A nanobody against a UPF0033 domain, one mutation at a time

The surface this nanobody covers on a UPF0033 domain-containing protein runs from a short strand, through a loop, and along one face of a helix. The strand offers backbone hydrogen bonds, the loop and the start of the helix are largely hydrophobic, and the helix turns polar farther along. All effects on binding described here are estimated from computed structures, and none has been tested experimentally.

The target sequence is: MVDSSSPLNGVRGKAEQAHRIVDCIGLYCPVPVLNTRQEMDKLAVGEILEVLADDPAAEEDLKAWAKRSGQRILETETTGEGMRFLIKKQK

The starting nanobody is: EVQLVESGGRLVRTGGSLRLSCAASGRSISDFILGWFRQAPGKEREVVAAISNDKGFTWHADFVKGRFTISRDNAKNTVYLQMNSLKPEDTAVYYCAAFLQLSTGKVITYWGQGTQVTVSS

This is the structural model for those sequences.
């Protein structure tokens, strides 16, 4: 249980915040992963990219790309419109 | 406004080669991820190949890998599809597409009007 006056209200860890977003809802493979690569190149190490996609293939593509490029997927979330990914630029 | 115009589609024999071109106007293609798509009668449009806007990274669908090559010439504002070892199942209308990331994060798609490729046995 959490209330706003509690000193423990912030103990849950840091909020993950995207520095840039790629909205690929309605777009199919390979467009989401290609746009993700493009926008990641614009980020500094440590910054976070949010990717939105509804193509079922996008999760596998992004996981494979992140592994090959050395980036880290922090979150994968199913949403009402599709999926949401938070990806941290490691290098 | 971006306009994309495909050209080069025609009738060719099985085993033949063909090069498609997509000329862009209104904006430099260096801003876009570019792709070739195709649609055969009674089928959904499918991606054939794509190329990034910077280092020339390319992606090709498995059904054309080793036979088709996407490339771009930013100076001519044109993207190409070199098609070799053509098969009757490659018969389709081929479309050029450009994908632009907006500052809002939204990706905008521009389509050409298509060019017909027919591969005879």
């Amino acid at each position: 249980m959490v209330d706003s006056s509690s000193p423990l209200n912030g103990v849950r860890g840091k909020a993950e915040q995207a520095h840039r977003i790629v909205d690929c809802i309605g777009l199919y493979c390979p467009v989401p992963v290609l746009n993700t690569r493009q926008e990641m190149d614009k980020l500094a190490v440590g910054e976070i990219l949010e990717v939105l996609a509804d193509d079922p293939a996008a999760e596998e593509d992004l996981k494979a790309w992140a592994k090959r490029s050395g980036q880290r997927i922090l979150e994968t979330e199913t949403t009402g419109e599709g999926m949401r990914f938070l990806i941290k630029k490691q290098k | 406004e971006v306009q994309l115009v495909e050209s080069g589609g025609r009738l060719v024999r099985t085993g033949g080669s063909l090069r498609l071109s997509c000329a862009a106007s209104g904006r430099s293609i260096s801003d876009f991820i570019l792709g070739w798509f195709r649609q055969a009668p009674g089928k959904e449009r499918e991606v054939v190949a794509a190329i990034s806007n910077d280092k020339g990274f390319t992606w090709h669908a498995d059904f054309v890998k080793g036979r088709f090559t996407i490339s771009r010439d930013n100076a001519k504002n044109t993207v190409y599809l070199q098609m070799n070892s053509l098969k009757p199942e490659d018969t389709a209308v081929y479309y050029c597409a450009a994908f632009l990331q907006l500052s809002t994060g939204k990706v905008i798609t521009y389509w050409g009007q298509g060019t017909q490729v027919t591969v005879s046995s």

Numbering is sequential along each chain, with no antibody scheme applied. Each step makes one mutation in the running best, initially the starting nanobody, and is judged against it.

Step 1, F99->I in CDR3, is predicted to be severely damaging. F99 rests against the target's V31, and with isoleucine the complex has no reliable modeled arrangement. The shorter, branched side chain may be unable to fill the ring's place.

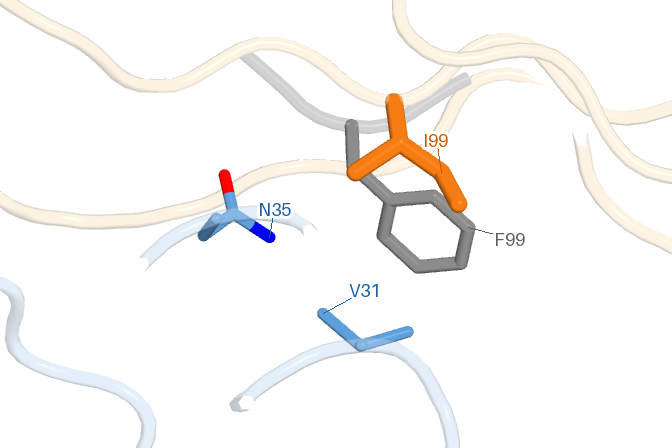
F99->I near target V31 and N35, with the old side chain gray, the new one orange and target residues blue. Dashes in these pictures mark polar contacts in a single prediction; some don't hold up in repeat predictions, and the text doesn't count them.

Step 2 makes T109->I in CDR3, which is predicted to be tolerated. Threonine only grazes the target's L27, whereas isoleucine packs against it. Other contacts come and go without a net benefit, and T109 stays.

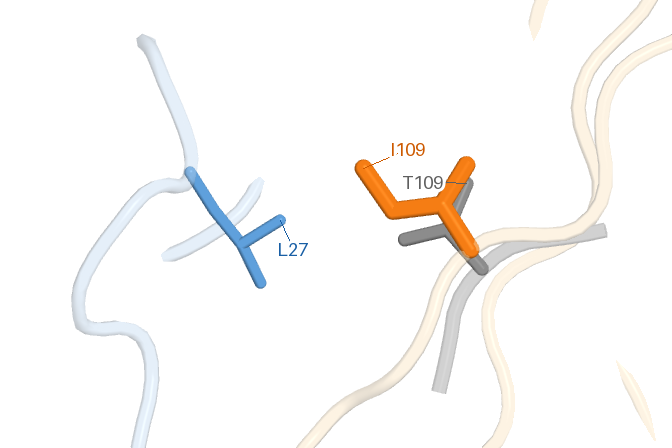
T109->I beside target L27.

In step 3, G105->I in CDR3 ranks far worse. The glycine's backbone hydrogen-bonds to that of target D23, and the variant cannot be placed with confidence. Such a close approach to the strand probably leaves little room for a bulky side chain.

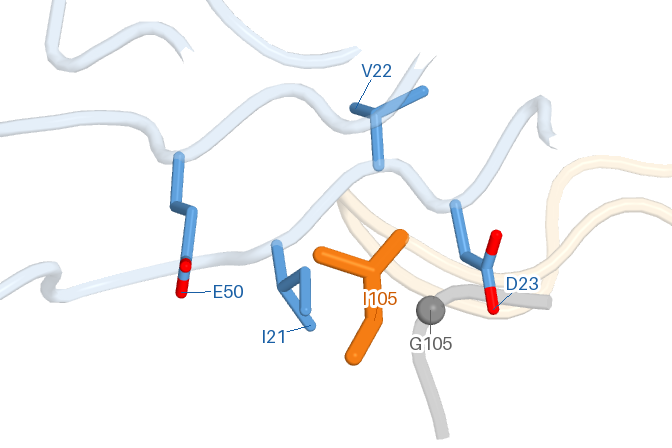
G105->I laid onto the earlier design's pose, with target I21, V22, D23 and E50.

With S52->T in CDR2, step 4 is predicted to bind more tightly. Serine has no consistent contact, while threonine, larger by a methyl group, reaches the target's L34, which plausibly explains the gain. The binder's N53 also switches to a backbone hydrogen bond with target Q38, and CDR3 picks up contacts with target C24 and I25. T52 is carried forward.

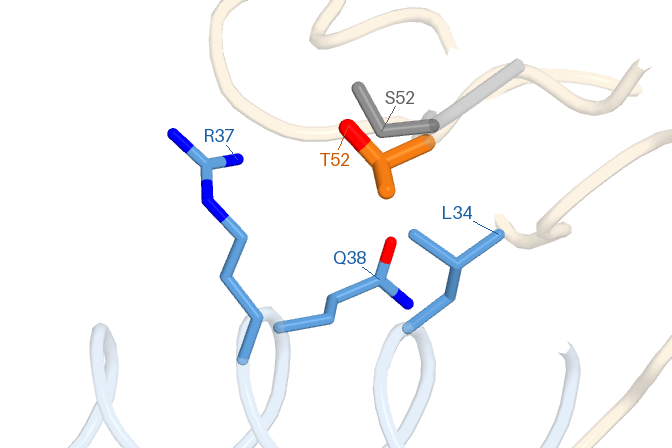
S52->T among target L34, R37 and Q38.

Step 5, N53->G in CDR2, ranks better and becomes the running best. Position 53 keeps its backbone hydrogen bond to target Q38, and the binder's F32 and D54 now form their own. D54 also no longer sits close to the like-charged target D41, and binder W59 gains target C29, though the new CDR3 contacts lapse. Removing the side chain may let the loops close around Q38.

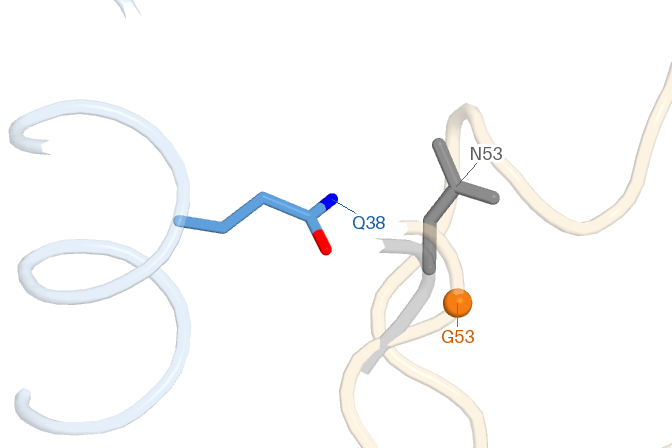
N53->G beside target Q38.

Step 6 tries W59->V in CDR2 and is predicted to bind more weakly. Tryptophan covers C29 and P30 in the target's loop. Valine touches target L34 instead, apparently too short to cover the loop, and binder D54 is again near target D41.

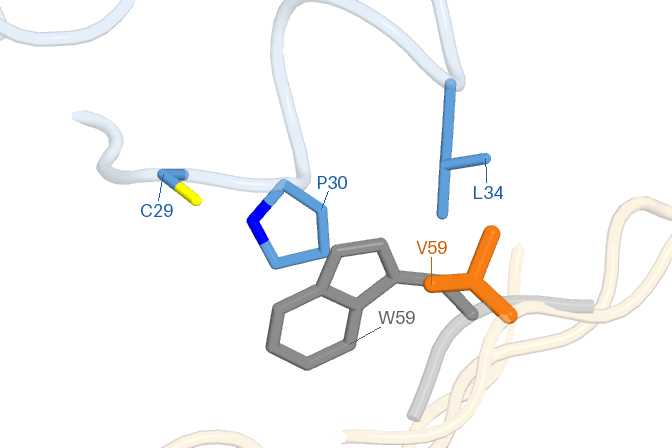
W59->V with target C29, P30 and L34.

W59->L, in step 7, ranks far worse. Leucine contacts target P30 and L34 but misses C29, and the backbone bonds around target Q38 are reshuffled. Hydrophobicity alone seems insufficient here, although the contacts do not explain why leucine fares worse than valine.

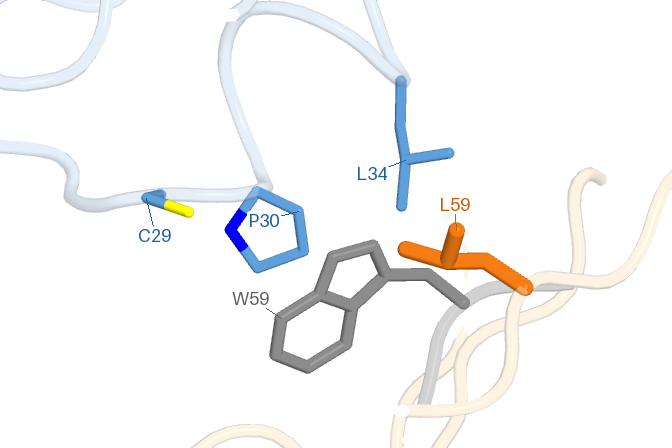
W59->L with target C29, P30 and L34.

Step 8 returns to CDR3 with T109->Q, which is predicted to be damaging. Both side chains merely brush target L27. The binder's F32 loses its bond to target Q38, but nothing at the mutated position accounts for the decline.

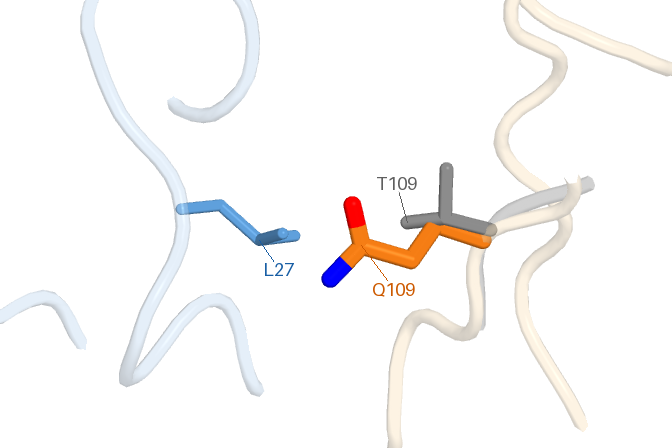
T109->Q beside target L27.

In step 9, Q101->N in CDR3 leaves the ranking about the same. The shorter amide still lies against target V22 and E39, and it trades a hydrogen bond to the backbone of target I21 for one to E39. One bond may compensate for the other, and the running best keeps Q101.

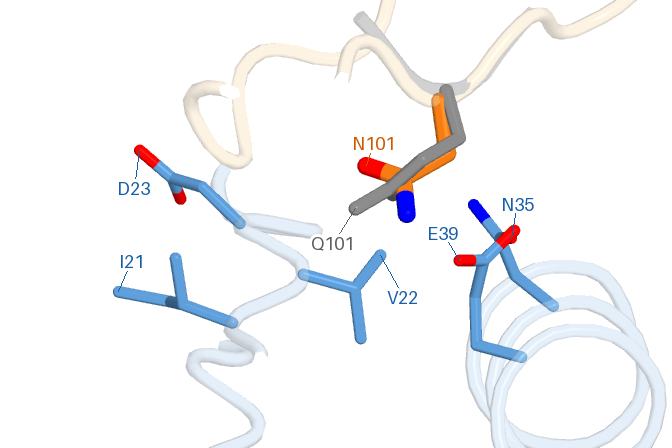
Q101->N with target I21, V22, D23, N35 and E39.

Step 10, T52->H in CDR2, is predicted to be highly damaging. Where threonine sits against target L34, histidine yields no trustworthy model of the complex. Taken with serine, this suggests a space that suits an extra methyl group but not a ring.

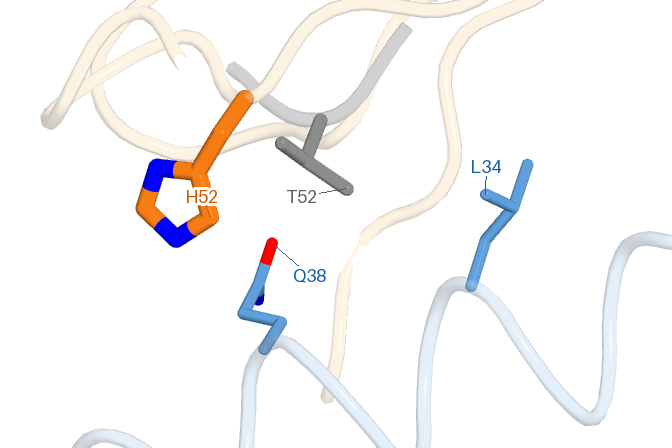
T52->H near target L34 and Q38.

Step 11 puts G53->T into CDR2 and is predicted to bind much more weakly. Threonine adds packing and a hydrogen bond to target Q38. However, the binder's F32 and D54 lose their bonds to Q38, and its T52 leaves target L34. The side chain seems to make its own contacts at its neighbors' expense.

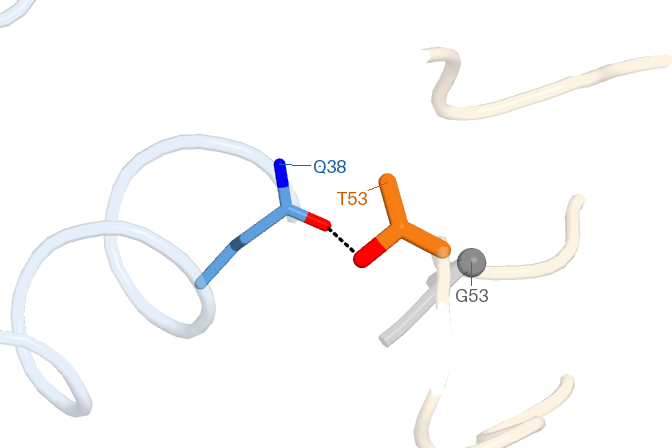
G53->T beside target Q38.

W59->Y in CDR2 ranks far worse in step 12. Tyrosine holds on to target P30 but loses C29, and binder F32 no longer bonds to target Q38. Valine and leucine also miss C29, so the breadth of tryptophan's double ring probably matters.

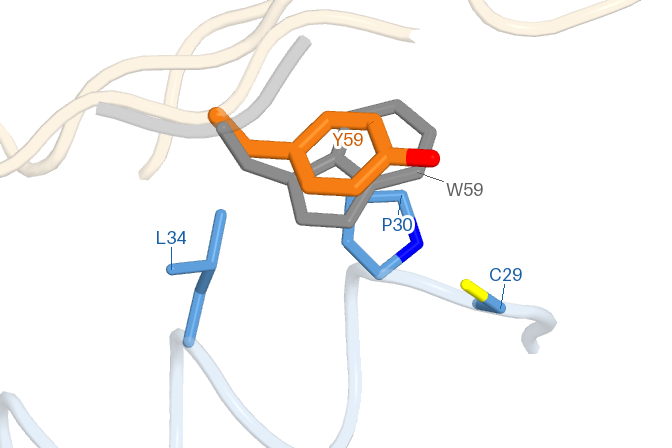
W59->Y with target C29, P30 and L34.

Step 13 moves to CDR1, where I33->F is predicted to be strongly damaging. Isoleucine lies against target L34, N35 and Q38, while phenylalanine exchanges Q38 for V31. The binder's F32 and W59 lose target Q38 and C29, respectively, as though the larger side chain disturbs the fit along the helix.

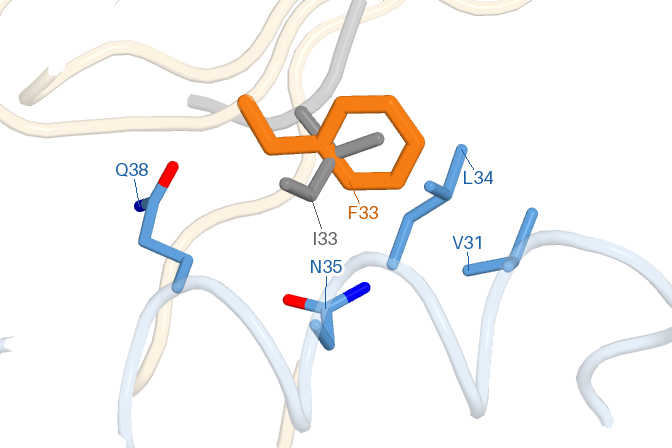
I33->F with target V31, L34, N35 and Q38.

In step 14, F57->E in CDR2 is predicted to bind far more weakly. Phenylalanine spans target L34 and R37. Glutamate forms a salt bridge with R37 but gives up L34, and the charge pair presumably cannot repay the lost hydrophobic packing.

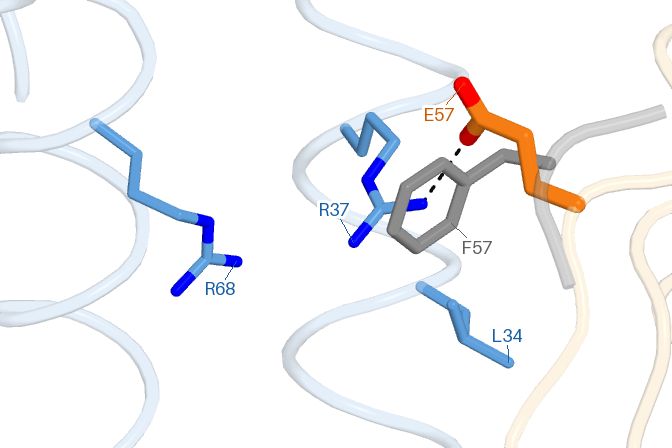
F57->E with target L34, R37 and R68.

Step 15, F57->D, ranks far worse. The shorter acid likewise pairs with target R37 and loses L34, and both acids cost binder F32 its bond to target Q38. Covering the leucine appears more valuable than matching the arginine's charge.

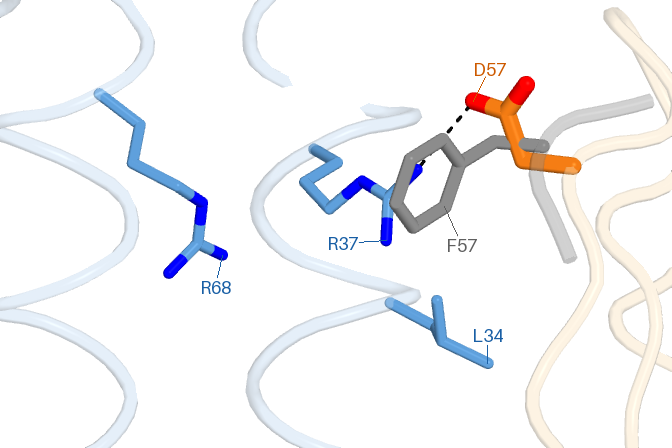
F57->D with target L34, R37 and R68.

D31->N in CDR1 is predicted to be tolerated in step 16. Aspartate hardly reaches target Q38, while asparagine makes a backbone hydrogen bond to it. Among other shifts, binder F32 loses its equivalent bond, so the changes may cancel. The running best retains D31.

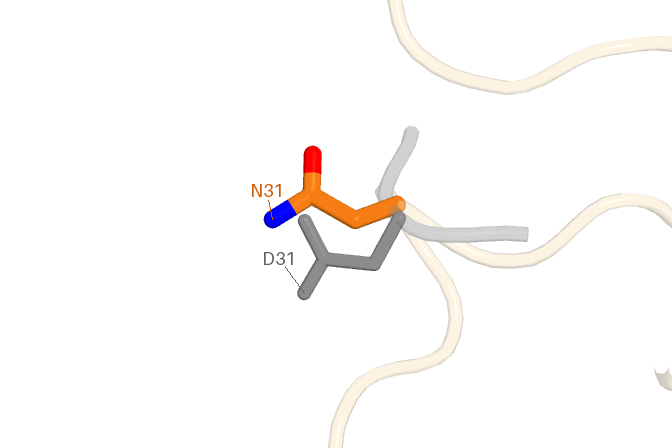
A close-up of D31->N in the binder.

Step 17, I33->V in CDR1, is predicted to be advantageous and is carried forward. Valine keeps target L34 and N35 but no longer touches Q38, and the binder's V107 gains packing against target D23 and C24. With valine ahead of isoleucine and phenylalanine far behind, a compact side chain seems to let the interface seat better.

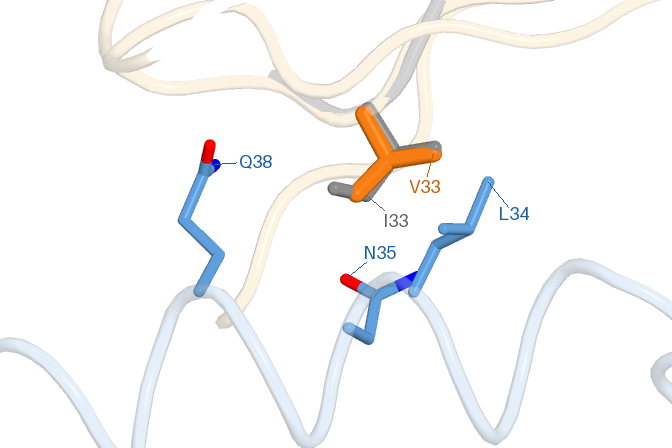
I33->V with target L34, N35 and Q38.

Step 18 makes G53->Y in CDR2 and is predicted to bind much more weakly. The position's own backbone bond to target Q38 survives, but those from binder F32 and D54 disappear, as they do with threonine. Binder K55 also loses its packing against target D41. Crowding around Q38 is again the likely cause.

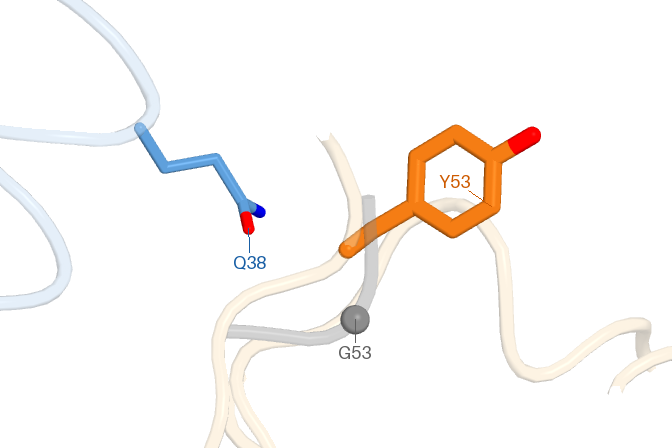
G53->Y beside target Q38.

In step 19, K106->N in CDR3 ranks worse. Lysine lies against target D23, which asparagine scarcely reaches. The neighboring binder V107 loses its backbone bond to D23 and its packing against D23 and C24, suggesting that the long lysine helps hold CDR3 along the strand.

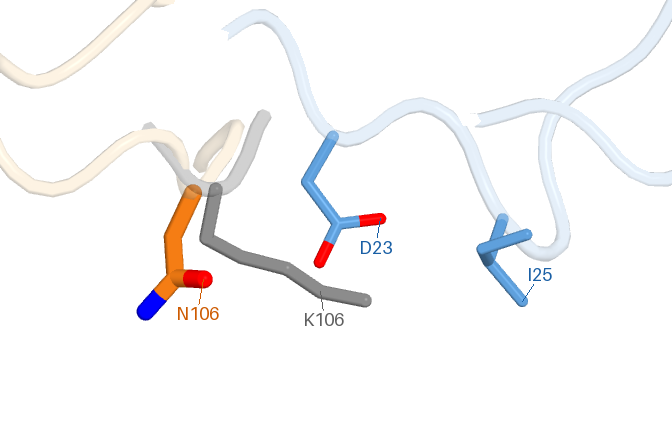
K106->N with target D23 and I25.

The best design overall comes from step 17 and carries S52->T + N53->G + I33->V. It ranks far better than the start, and its interface is modeled with confidence.

Its sequence is: EVQLVESGGRLVRTGGSLRLSCAASGRSISDFVLGWFRQAPGKEREVVAAITGDKGFTWHADFVKGRFTISRDNAKNTVYLQMNSLKPEDTAVYYCAAFLQLSTGKVITYWGQGTQVTVSS

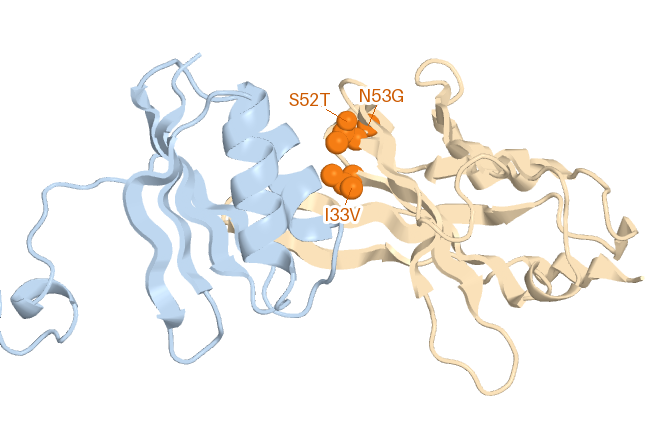
The whole final complex, with the target pale blue, the binder pale orange and the side chains that differ from the start as orange spheres.

Over the target's hydrophobic patch, the predictions favor a binder that keeps its aromatic rings: W59 on target C29 and P30, F99 on target V31, and F57 on target L34. Framework V47 adds cover for P30. Close against the helix they favor compact side chains, with the binder's T52 and V33 both meeting L34. Glycine is preferred at position 53, where its backbone joins those of binder F32 and D54 in bonding to target Q38. Nearby, binder K55 forms a salt bridge with target D41.

Along the strand, the predictions favor glycine at binder position 105 and lysine at 106, with G105 and V107 pairing with the backbone of target D23. Either amide serves at 101, and there is some freedom at binder positions 31 and 109, though not for glutamine at 109. They argue against bulk at 33, 52, 53 and 105, smaller replacements for the rings at 59 and 99, and acids at 57, even when those offer a salt bridge.